# Editing a nanobody against a bacterial methylated-DNA–protein-cysteine methyltransferase

The target was a bacterial methylated-DNA–protein-cysteine methyltransferase: MPDYCLMPDTPAGPLLLQASSQALESVRFLRTFPLSEGESITQATHHPVLHQASEELLAYFAGKLTHFTTPLEPGGTAFQRQVWEALRQIPWGETRTYGEIAHQIGNPAASRAVGLANNRNRLPFFIPCHRVIGASGKLVGYAGGLDVKQALLSLEGIRIAL

The starting nanobody, numbered sequentially along its chain: EVQLVESGGGLVQPGGSLRLSCAASDYPIIFFKMGWYRQAPGKGREFVAAIDSYGSTNYADSVKGRFTISRDNSKNTVYLQMNSLRAEDTAVYYCAAKPYGEKEYGYWGQGTQVTVSS

Structure prediction before any mutation:
């Protein structure tokens, strides 16, 4: 059974973190993807992975952390994991285009599929999908909202107009 | 580190209005809970108003119904609209920022003077 941590009050709105005993499995933007009717969550009380994840997120939002060390286990298809691994390699304060990620994974024709996999990232912030932008240098999409994506890039010293 | 600069203070008659602004730079204010505090001569710093990133507000009892805090994240600015001003509102007003997860405001402006006198 997965363990949960609700972070009810963050700059990205309420966040729901899910982990196994070994690794963080998902981060959900509750403003965008609220709990379903009848969906109930039991808050974990003593969970080292969830504690580490929540502390690192708060430090990241405060500008005090540029590299996450929380263990991650996003699951997903083989293609999704390939994309997400390429995203993990994008340094703090840098961006890539969808086409550059497609090229990096050896499938340069796959920019649209990369965009879809980027949008379906189960571990936003920890896997930095916000660092991927359109070829024009403009923001295209983000599961937490484009205003949040722009704010995250600005936090990292990157100026992007919406 | 976020830098905060207040403006809009001045001398005003009792019953008058002022609008304070707090311009933030070097960090997006969406990552902070924002607040206004004030300090009259010889007194401690007193809470006035606070606002979170999504517009939820709270106020000191002494200013409820007279003061309105607001924020414009796109302009990286927080405002305090002060109406029905009284002599006891005379103070230096400080803008403050608190990172999410912290108990205390950690970033402060230099303040702007508000003087209410006839």
């Amino acid at each position: 059974m997965p363990d949960y941590c609700l972070m009810p009050d963050t700059p990205a709105g309420p966040l729901l973190l899910q982990a196994s005993s070994q690794a963080l499995e998902s981060v959900r933007f509750l403003r965008t993807f609220p709990l379903s009717e009848g969906e109930s969550i039991t808050q974990a009380t003593h969970h080292p992975v969830l504690h580490q994840a929540s502390e690192e997120l708060l430090a990241y939002f405060a500008g005090k952390l540029t590299h996450f060390t929380t263990p991650l286990e996003p699951g997903g298809t083989a293609f999704q994991r390939q994309v997400w691994e390429a995203l993990r390699q994008i340094p703090w304060g840098e961006t890539r285009t969808y086409g550059e990620i497609a090229h990096q994974i050896g499938n340069p024709a796959a920019s649209r599929a990369v965009g879809l996999a980027n949008n379906r990232n189960r571990l936003p912030f920890f896997i930095p999908c916000h660092r991927v932008i359109g070829a024009s240098g403009k923001l295209v999409g983000y599961a937490g909202g484009l205003d949040v994506k722009q704010a995250l890039l600005s936090l990292e010293g990157i100026r992007i107009a919406l | 580190e976020v830098q905060l600069v207040e403006s809009g203070g001045g001398l005003v008659q009792p019953g008058g209005s002022l609008r304070l602004s707090c311009a933030a730079s070097d960090y997006p204010i969406i990552f902070f809970k924002m607040g206004w505090y004030r300090q009259a001569p010889g007194k401690g710093r007193e809470f006035v108003a606070a606002i979170d990133s999504y517009g939820s507000t709270n106020y000191a009892d002494s200013v409820k119904g007279r003061f309105t805090i607001s924020r414009d994240n796109s302009k990286n600015t927080v405002y305090l609209q002060m109406n029905s001003l009284r002599a006891e509102d005379t103070a230096v007003y400080y803008c403050a920022a608190k990172p999410y997860g912290e108990k205390e405001y950690g970033y402060w402006g230099q303040g702007t003077q508000v003087t209410v006198s006839s």

All structures and binding effects here were computed rather than measured, and could be mistaken.

## Ile30→Leu/Tyr100→Trp

The first candidate changed the binder's Ile30, which rested against the target's Ala151, and its Tyr100, which lay along the target's Asp9, Thr10 and Pro11. Incorporating both edits was predicted to reduce affinity sharply, so the starting nanobody remained the working design. No reliable complex emerged. The larger indole may have fitted that loop poorly, but neither edit was isolated.

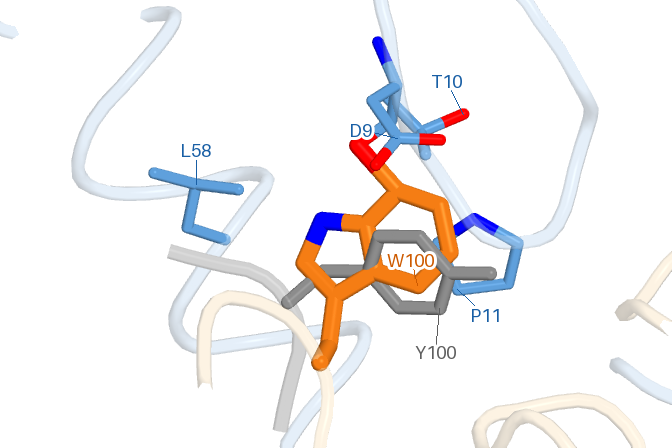
Tyr100→Trp beside target Asp9, Thr10, Pro11 and Leu58, with the old side chain gray, the new one orange and target residues blue. Throughout, dashed lines are the polar contacts of just the one model drawn; the description keeps to bonds found in a majority of the models.

## Tyr27→Thr

Tyr27, in CDR1, hydrogen-bonded to the backbone of target Phe61 and Gly63 and leaned on Gly63 and Leu155. In the modelled complex, the threonine variant bound less favorably than the working design, and it was dropped. Its placement was uncertain. Threonine keeps a hydroxyl, but is probably too short to reach that backbone while covering Leu155.

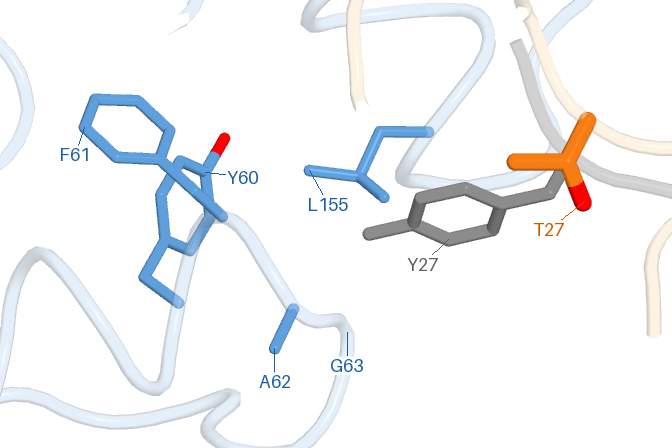
Tyr27→Thr near target Phe61, Gly63 and Leu155.

## Tyr27→Glu/Ile30→Val/Lys33→Tyr/Gly101→Leu

Along with Tyr27 and Ile30, this candidate replaced Lys33, which formed a salt bridge with target Asp9, and Gly101, which grazed target Leu58. The result was a large predicted loss of affinity, and all four edits were discarded. The binder found no convincing position. Losing the Tyr27 ring was a plausible contributor, given the threonine result.

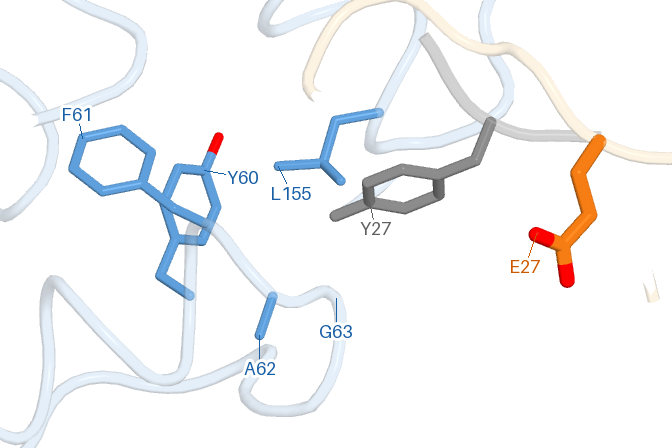
Tyr27→Glu near target Phe61, Gly63 and Leu155.

## Phe31→Leu/Ser53→Met/Tyr54→Leu/Tyr100→Leu

The binder's Phe31 sat among target Pro11, Phe61, Ala151, Leu152 and Leu155, while Ser53 brushed Pro11. Tyr54, in CDR2, hydrogen-bonded to the backbone of target Pro11 and Gly13 and touched Ala12 and Arg31; Tyr100 covered Asp9 through Pro11. This variant's affinity probably sank far below the working design's, by the calculation, and it was set aside. No binding mode was established. Three aromatic rings around Pro11 had gone at once, and leucine presumably could not supply their broad faces.

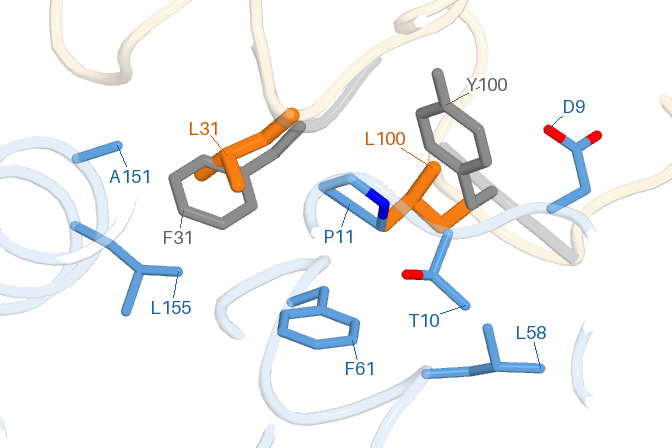
Tyr100→Leu and Phe31→Leu, laid onto the earlier design's pose, near target Asp9, Pro11, Phe61, Ala151 and Leu155.

## Ile30→Leu/Asp52→Arg

Ile30 touched only Ala151 on the target, and the binder's Asp52 sat close to the like-charged target Asp9. Together the edits made the binder stickier toward the target in the prediction, and this candidate became the working design.

Leu30 now reached target Pro11 and Val148 as well as Ala151. Arg52 lay against Asp9 and formed a salt bridge with it, and the binder's Ser53 settled onto Pro11. Both edits made chemical sense: leucine branches farther from the backbone and could fill more of the hydrophobic patch, while arginine turned a likely repulsion into an attraction. Their shares of the gain could not be separated.

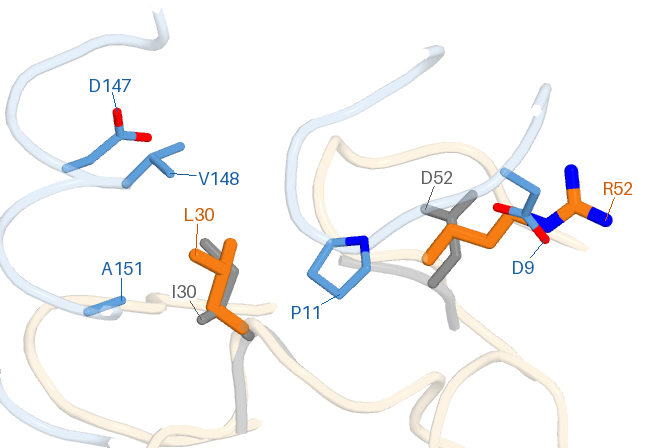
Ile30→Leu and Asp52→Arg with target Asp9, Pro11, Val148 and Ala151.

## Leu30→Ile/Tyr54→Phe/Pro99→Gly/Glu102→Asp

Leu30 held its newly widened patch, and Tyr54 now hydrogen-bonded to target Arg31 and the Pro11 backbone. In CDR3, Pro99 skimmed target Ala62 and Glu102 paired with target Lys64. Incorporating these edits was expected to reduce affinity greatly, and none was kept. The complex could not be modelled reliably. A missing hydroxyl, a shorter acid, a looser loop or the return to isoleucine could each have contributed.

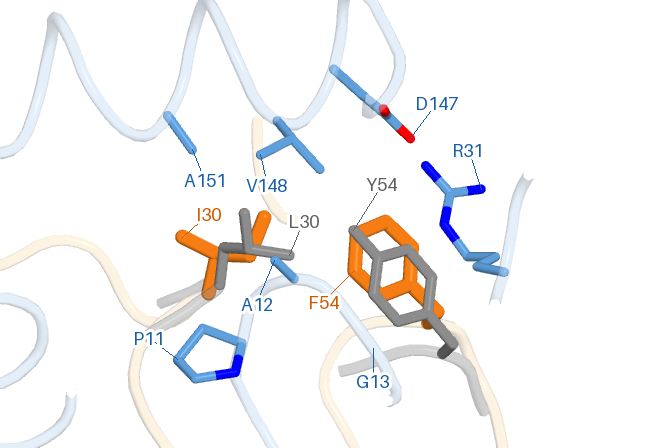
Tyr54→Phe and Leu30→Ile near target Pro11, Gly13, Arg31, Val148 and Ala151.

## Leu30→Ile/Lys33→Leu

Leu30 spanned target Pro11, Val148 and Ala151, and Lys33 still paired with target Asp9. In the modelled complex, this variant bound far less favorably than the working design, which stood.

Ile30 fell back to Ala151 alone, and Leu33 made no lasting contact. Other contacts loosened too: binder Tyr27 with target Gly63, Pro28 with Leu155, and Tyr54 with Ala12. The retreat at position 30 suggested that leucine's shape mattered, although the accompanying edit at 33 left the cause open.

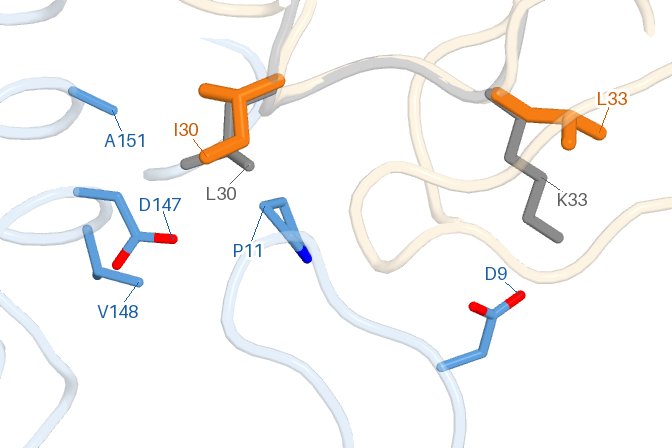
Leu30→Ile and Lys33→Leu with target Asp9, Pro11, Val148 and Ala151.

## Leu30→Asn

This candidate changed only Leu30, the residue covering target Pro11, Val148 and Ala151. The edit brought a large predicted loss of affinity and was rejected. No dependable pose remained. Asparagine resembles leucine in outline, so the likely trouble was polarity: these nonpolar side chains offer an amide nothing in return for the water it sheds.

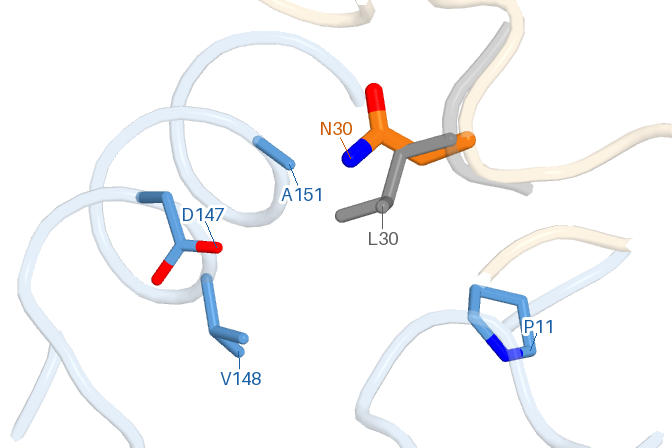
Leu30→Asn near target Pro11, Val148 and Ala151.

## Tyr100→Gln/Gly101→Val

Tyr100 lay over the target's Asp9–Pro11 stretch, and Gly101 was just within reach of target Leu58. The variant's computed affinity probably fell far below that of the working design, which was retained. Its docking was unresolved. Glutamine lacks the ring's flat surface, and valine restricts a backbone that glycine leaves free; either could have unsettled CDR3.

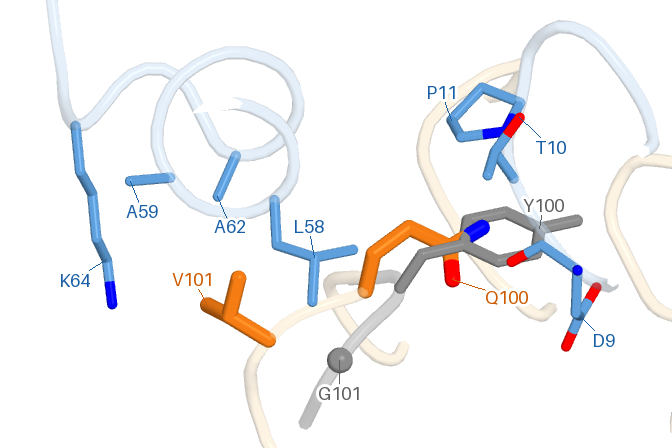
Tyr100→Gln and Gly101→Val near target Asp9, Thr10, Pro11 and Leu58.

## Thr57→Ala/Asn58→Asp/Pro99→Thr/Tyr105→Phe

The binder's Thr57, Asn58 and Tyr105 had no persistent contact with the target, and Pro99 only skimmed target Ala62. These edits rendered the binder stickier in the prediction, and all four passed into the working design.

Thr99 now sat properly against Ala62, while the other three positions stayed clear of the target. Arg52 lost its close packing with target Asp9 but kept the salt bridge. The fuller contact at 99 was the most visible explanation, though indirect effects of the other edits could not be excluded.

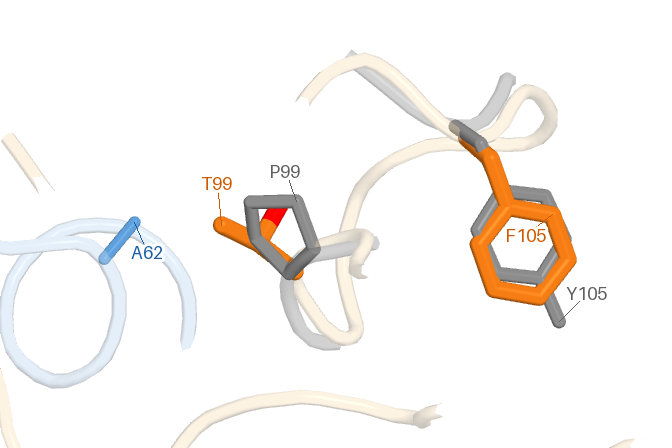
Pro99→Thr and Tyr105→Phe, with target Ala62.

## Tyr54→Val/Tyr100→Asp

Tyr54 now touched target Pro11, Ala12 and Arg31 and hydrogen-bonded to Asp147, while Tyr100 still covered Asp9 through Pro11. Incorporating this pair was predicted to cut affinity steeply, and it was abandoned. The model gave no trustworthy arrangement. Valine cannot provide a side-chain hydrogen bond, and aspartate probably put a negative charge near target Asp9.

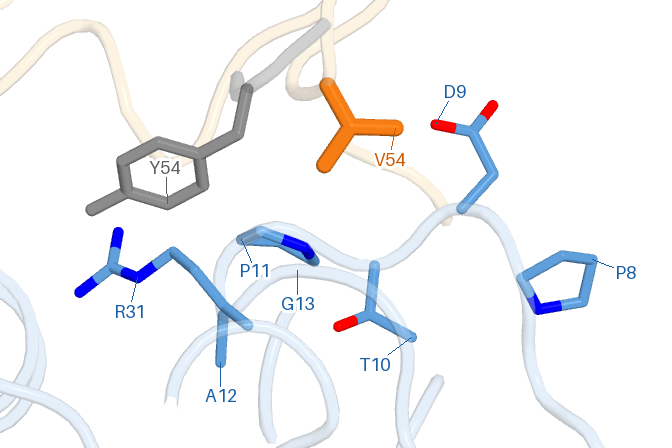
Tyr54→Val near target Pro11, Ala12, Gly13 and Arg31.

## Phe32→Tyr

The binder's Phe32, in CDR1, made no sustained contact with the target. In the modelled complex, the tyrosine variant bound less favorably than the working design, so phenylalanine stayed. Tyr32 did not engage the target either, and the contacts did not explain the loss.

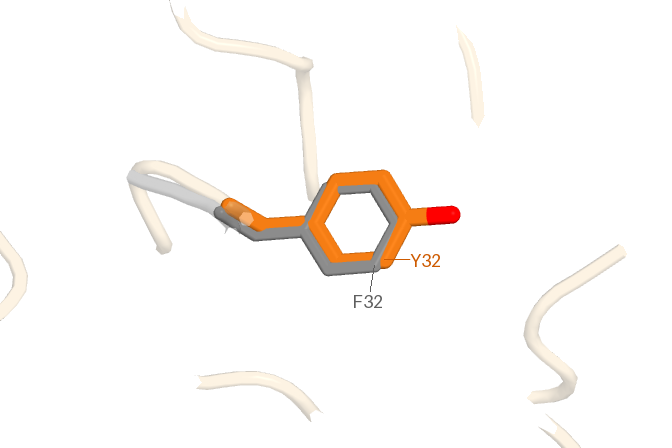
Phe32→Tyr, with no target residue close enough to be drawn.

## Pro28→Thr/Phe32→Tyr/Tyr54→Phe/Thr99→Ser

Pro28 rested on target Ser154 and Leu155, Phe32 was out of contact, Tyr54 hydrogen-bonded to target Asp147, and Thr99 met target Ala62. A large loss of affinity was predicted, and the working design was unchanged. The binder could not be placed with any certainty. Phe32→Tyr had already been unfavorable alone; the other edits may have added to that by loosening CDR1, deleting a hydrogen bond or thinning the Ala62 contact.

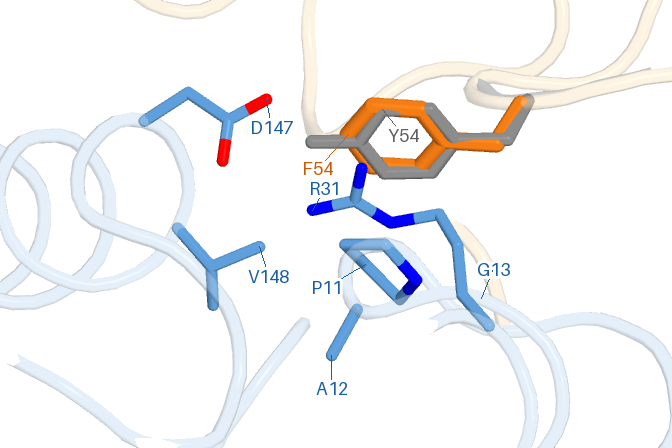
Tyr54→Phe near target Pro11, Ala12, Arg31 and Asp147.

## Lys33→Val

Lys33 had kept its salt bridge to target Asp9, a partner it now shared with Arg52. The valine variant's predicted affinity probably rose above the working design's, and the edit was carried forward.

Val33 made no steady contact with the target. The binder's Tyr54 gained contact with target Gly13, while Ser53 eased off Pro11. With Arg52 serving Asp9, the lysine was apparently dispensable, though the contacts did not fully explain the gain. This also suggested that the earlier Leu30→Ile/Lys33→Leu result owed more to position 30, or to leucine's shape at 33, than to the lost salt bridge.

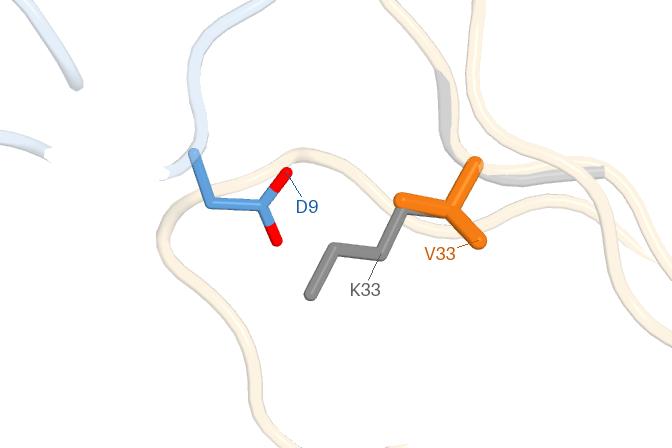
Lys33→Val beside target Asp9.

## Leu30→Asp/Phe31→Gly/Tyr54→Phe/Glu102→Gln

Leu30 and Phe31 together covered the nonpolar surface between target Pro11 and the helix carrying Ala151. Tyr54 hydrogen-bonded to target Asp147, and Glu102 paired with target Lys64. These edits left the binder far less sticky in the prediction and were not adopted. No credible complex formed. That was chemically unsurprising, with a charge introduced at a hydrophobic patch, a central ring deleted and two polar interactions compromised.

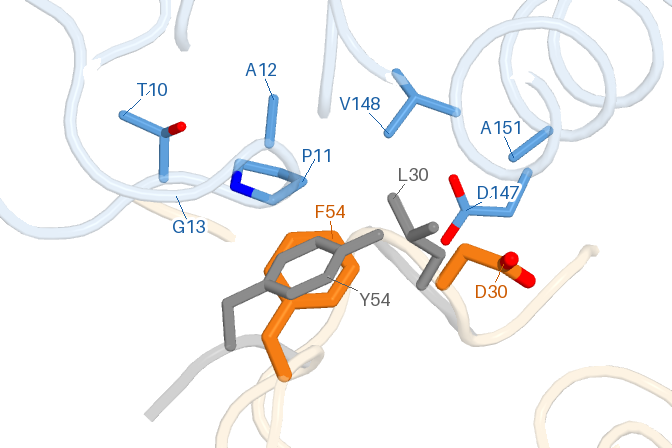
Tyr54→Phe and Leu30→Asp, laid onto the earlier design's pose, near target Pro11, Asp147, Val148 and Ala151.

## Tyr27→Ile/Ser53→Leu

Tyr27 still hydrogen-bonded to the backbone of target Phe61 and Gly63, and Ser53 made only glancing contact with target Pro11. Incorporating the two edits was expected to lower affinity severely, so both were dropped. The pose was indeterminate. Isoleucine could not make tyrosine's side-chain hydrogen bonds, and leucine may have crowded CDR2.

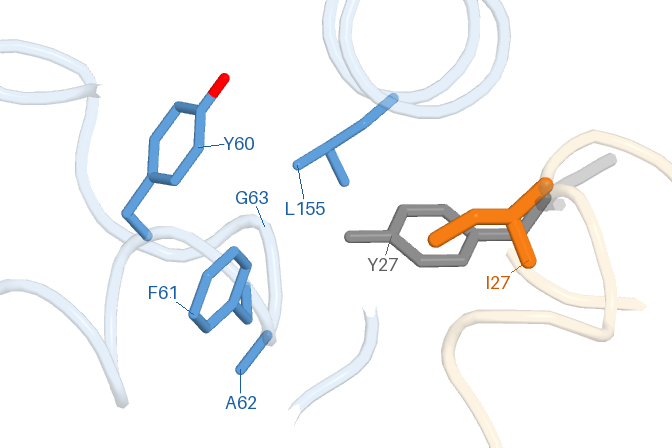
Tyr27→Ile near target Phe61, Gly63 and Leu155.

## Tyr100→Glu

Here Tyr100, lying along target Asp9, Thr10 and Pro11, was changed by itself. In the modelled complex, the variant bound far less favorably than the working design, and tyrosine was retained. No well-defined pose was found. Repulsion from Asp9 was plausible, but candidates carrying neutral replacements had also fared badly, albeit with other edits, so the fit of the tyrosine ring probably mattered too.

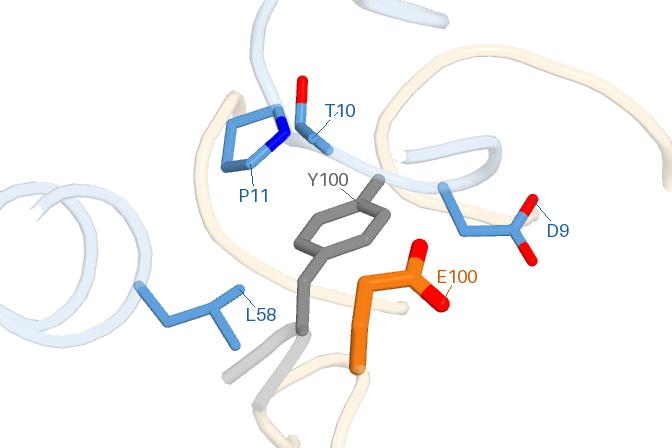
Tyr100→Glu near target Asp9, Thr10, Pro11 and Leu58.

## Tyr27→Leu/Phe31→Val/Ser53→Pro/Thr99→Gln

Tyr27 held the target backbone at Phe61 and Gly63, Phe31 filled the hydrophobic site beside it, Ser53 grazed target Pro11, and Thr99 touched target Ala62. The combination gave a large predicted loss of affinity and was discarded. Its binding geometry was unreliable. Shrinking both CDR1 aromatics probably removed much of the loop's grip, though the other edits may have shared responsibility.

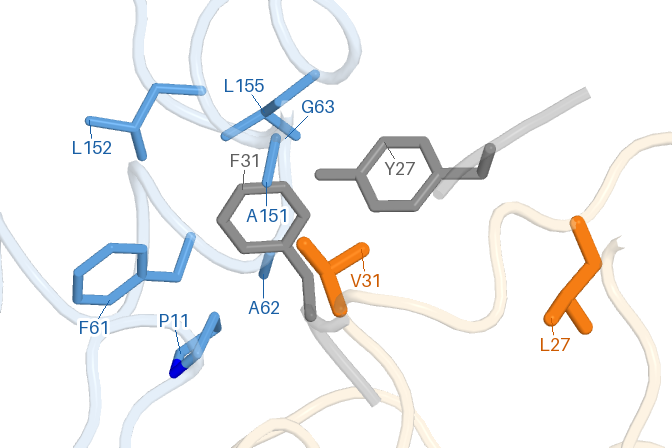
Phe31→Val and Tyr27→Leu near target Pro11, Phe61, Gly63, Ala151 and Leu155.

## Ile30→Leu/Lys33→Val/Asp52→Arg/Thr57→Ala/Asn58→Asp/Pro99→Thr/Tyr105→Phe

The best design overall carried these edits. It was predicted to bind far better than the starting nanobody, and its interface was modelled with confidence.

Its sequence: EVQLVESGGGLVQPGGSLRLSCAASDYPILFFVMGWYRQAPGKGREFVAAIRSYGSADYADSVKGRFTISRDNSKNTVYLQMNSLRAEDTAVYYCAAKTYGEKEFGYWGQGTQVTVSS

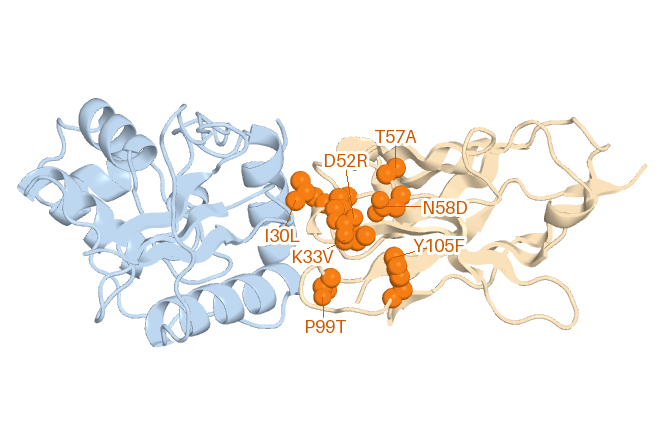
The whole final complex, with the target pale blue, the binder pale orange and side chains that differ from the start as orange spheres.

## What the predictions favored for this target

The predictions favored hydrophobic coverage of the surface formed by target Pro11, Phe61 and the helix from Val148 to Leu155. The binder's Phe31 occupied its centre and Pro28 its edge. At position 30, leucine reached farther than isoleucine, and polar asparagine was strongly disfavored.

Three binder tyrosines surrounded that core: Tyr27 at the target's Phe61–Gly63 backbone, Tyr54 between the Pro11 loop and Asp147, and Tyr100 along Asp9–Pro11. Every candidate that replaced one of them, or Phe31, lost predicted affinity. Single edits supported this at 27 and 100, whereas 31 and 54 were only ever changed in combination.

Near target Asp9, the favored arrangement was arginine at binder position 52 with valine at 33, so an additional salt bridge was not automatically a benefit. Thr99 against target Ala62 and Glu102 opposite target Lys64 completed the interface, though neither was tested alone. The predictions argued against acidic side chains facing Asp9, polar groups on the hydrophobic patch, smaller replacements for the contacting aromatics, and assuming that a residue out of contact, such as the binder's Phe32, was free to change.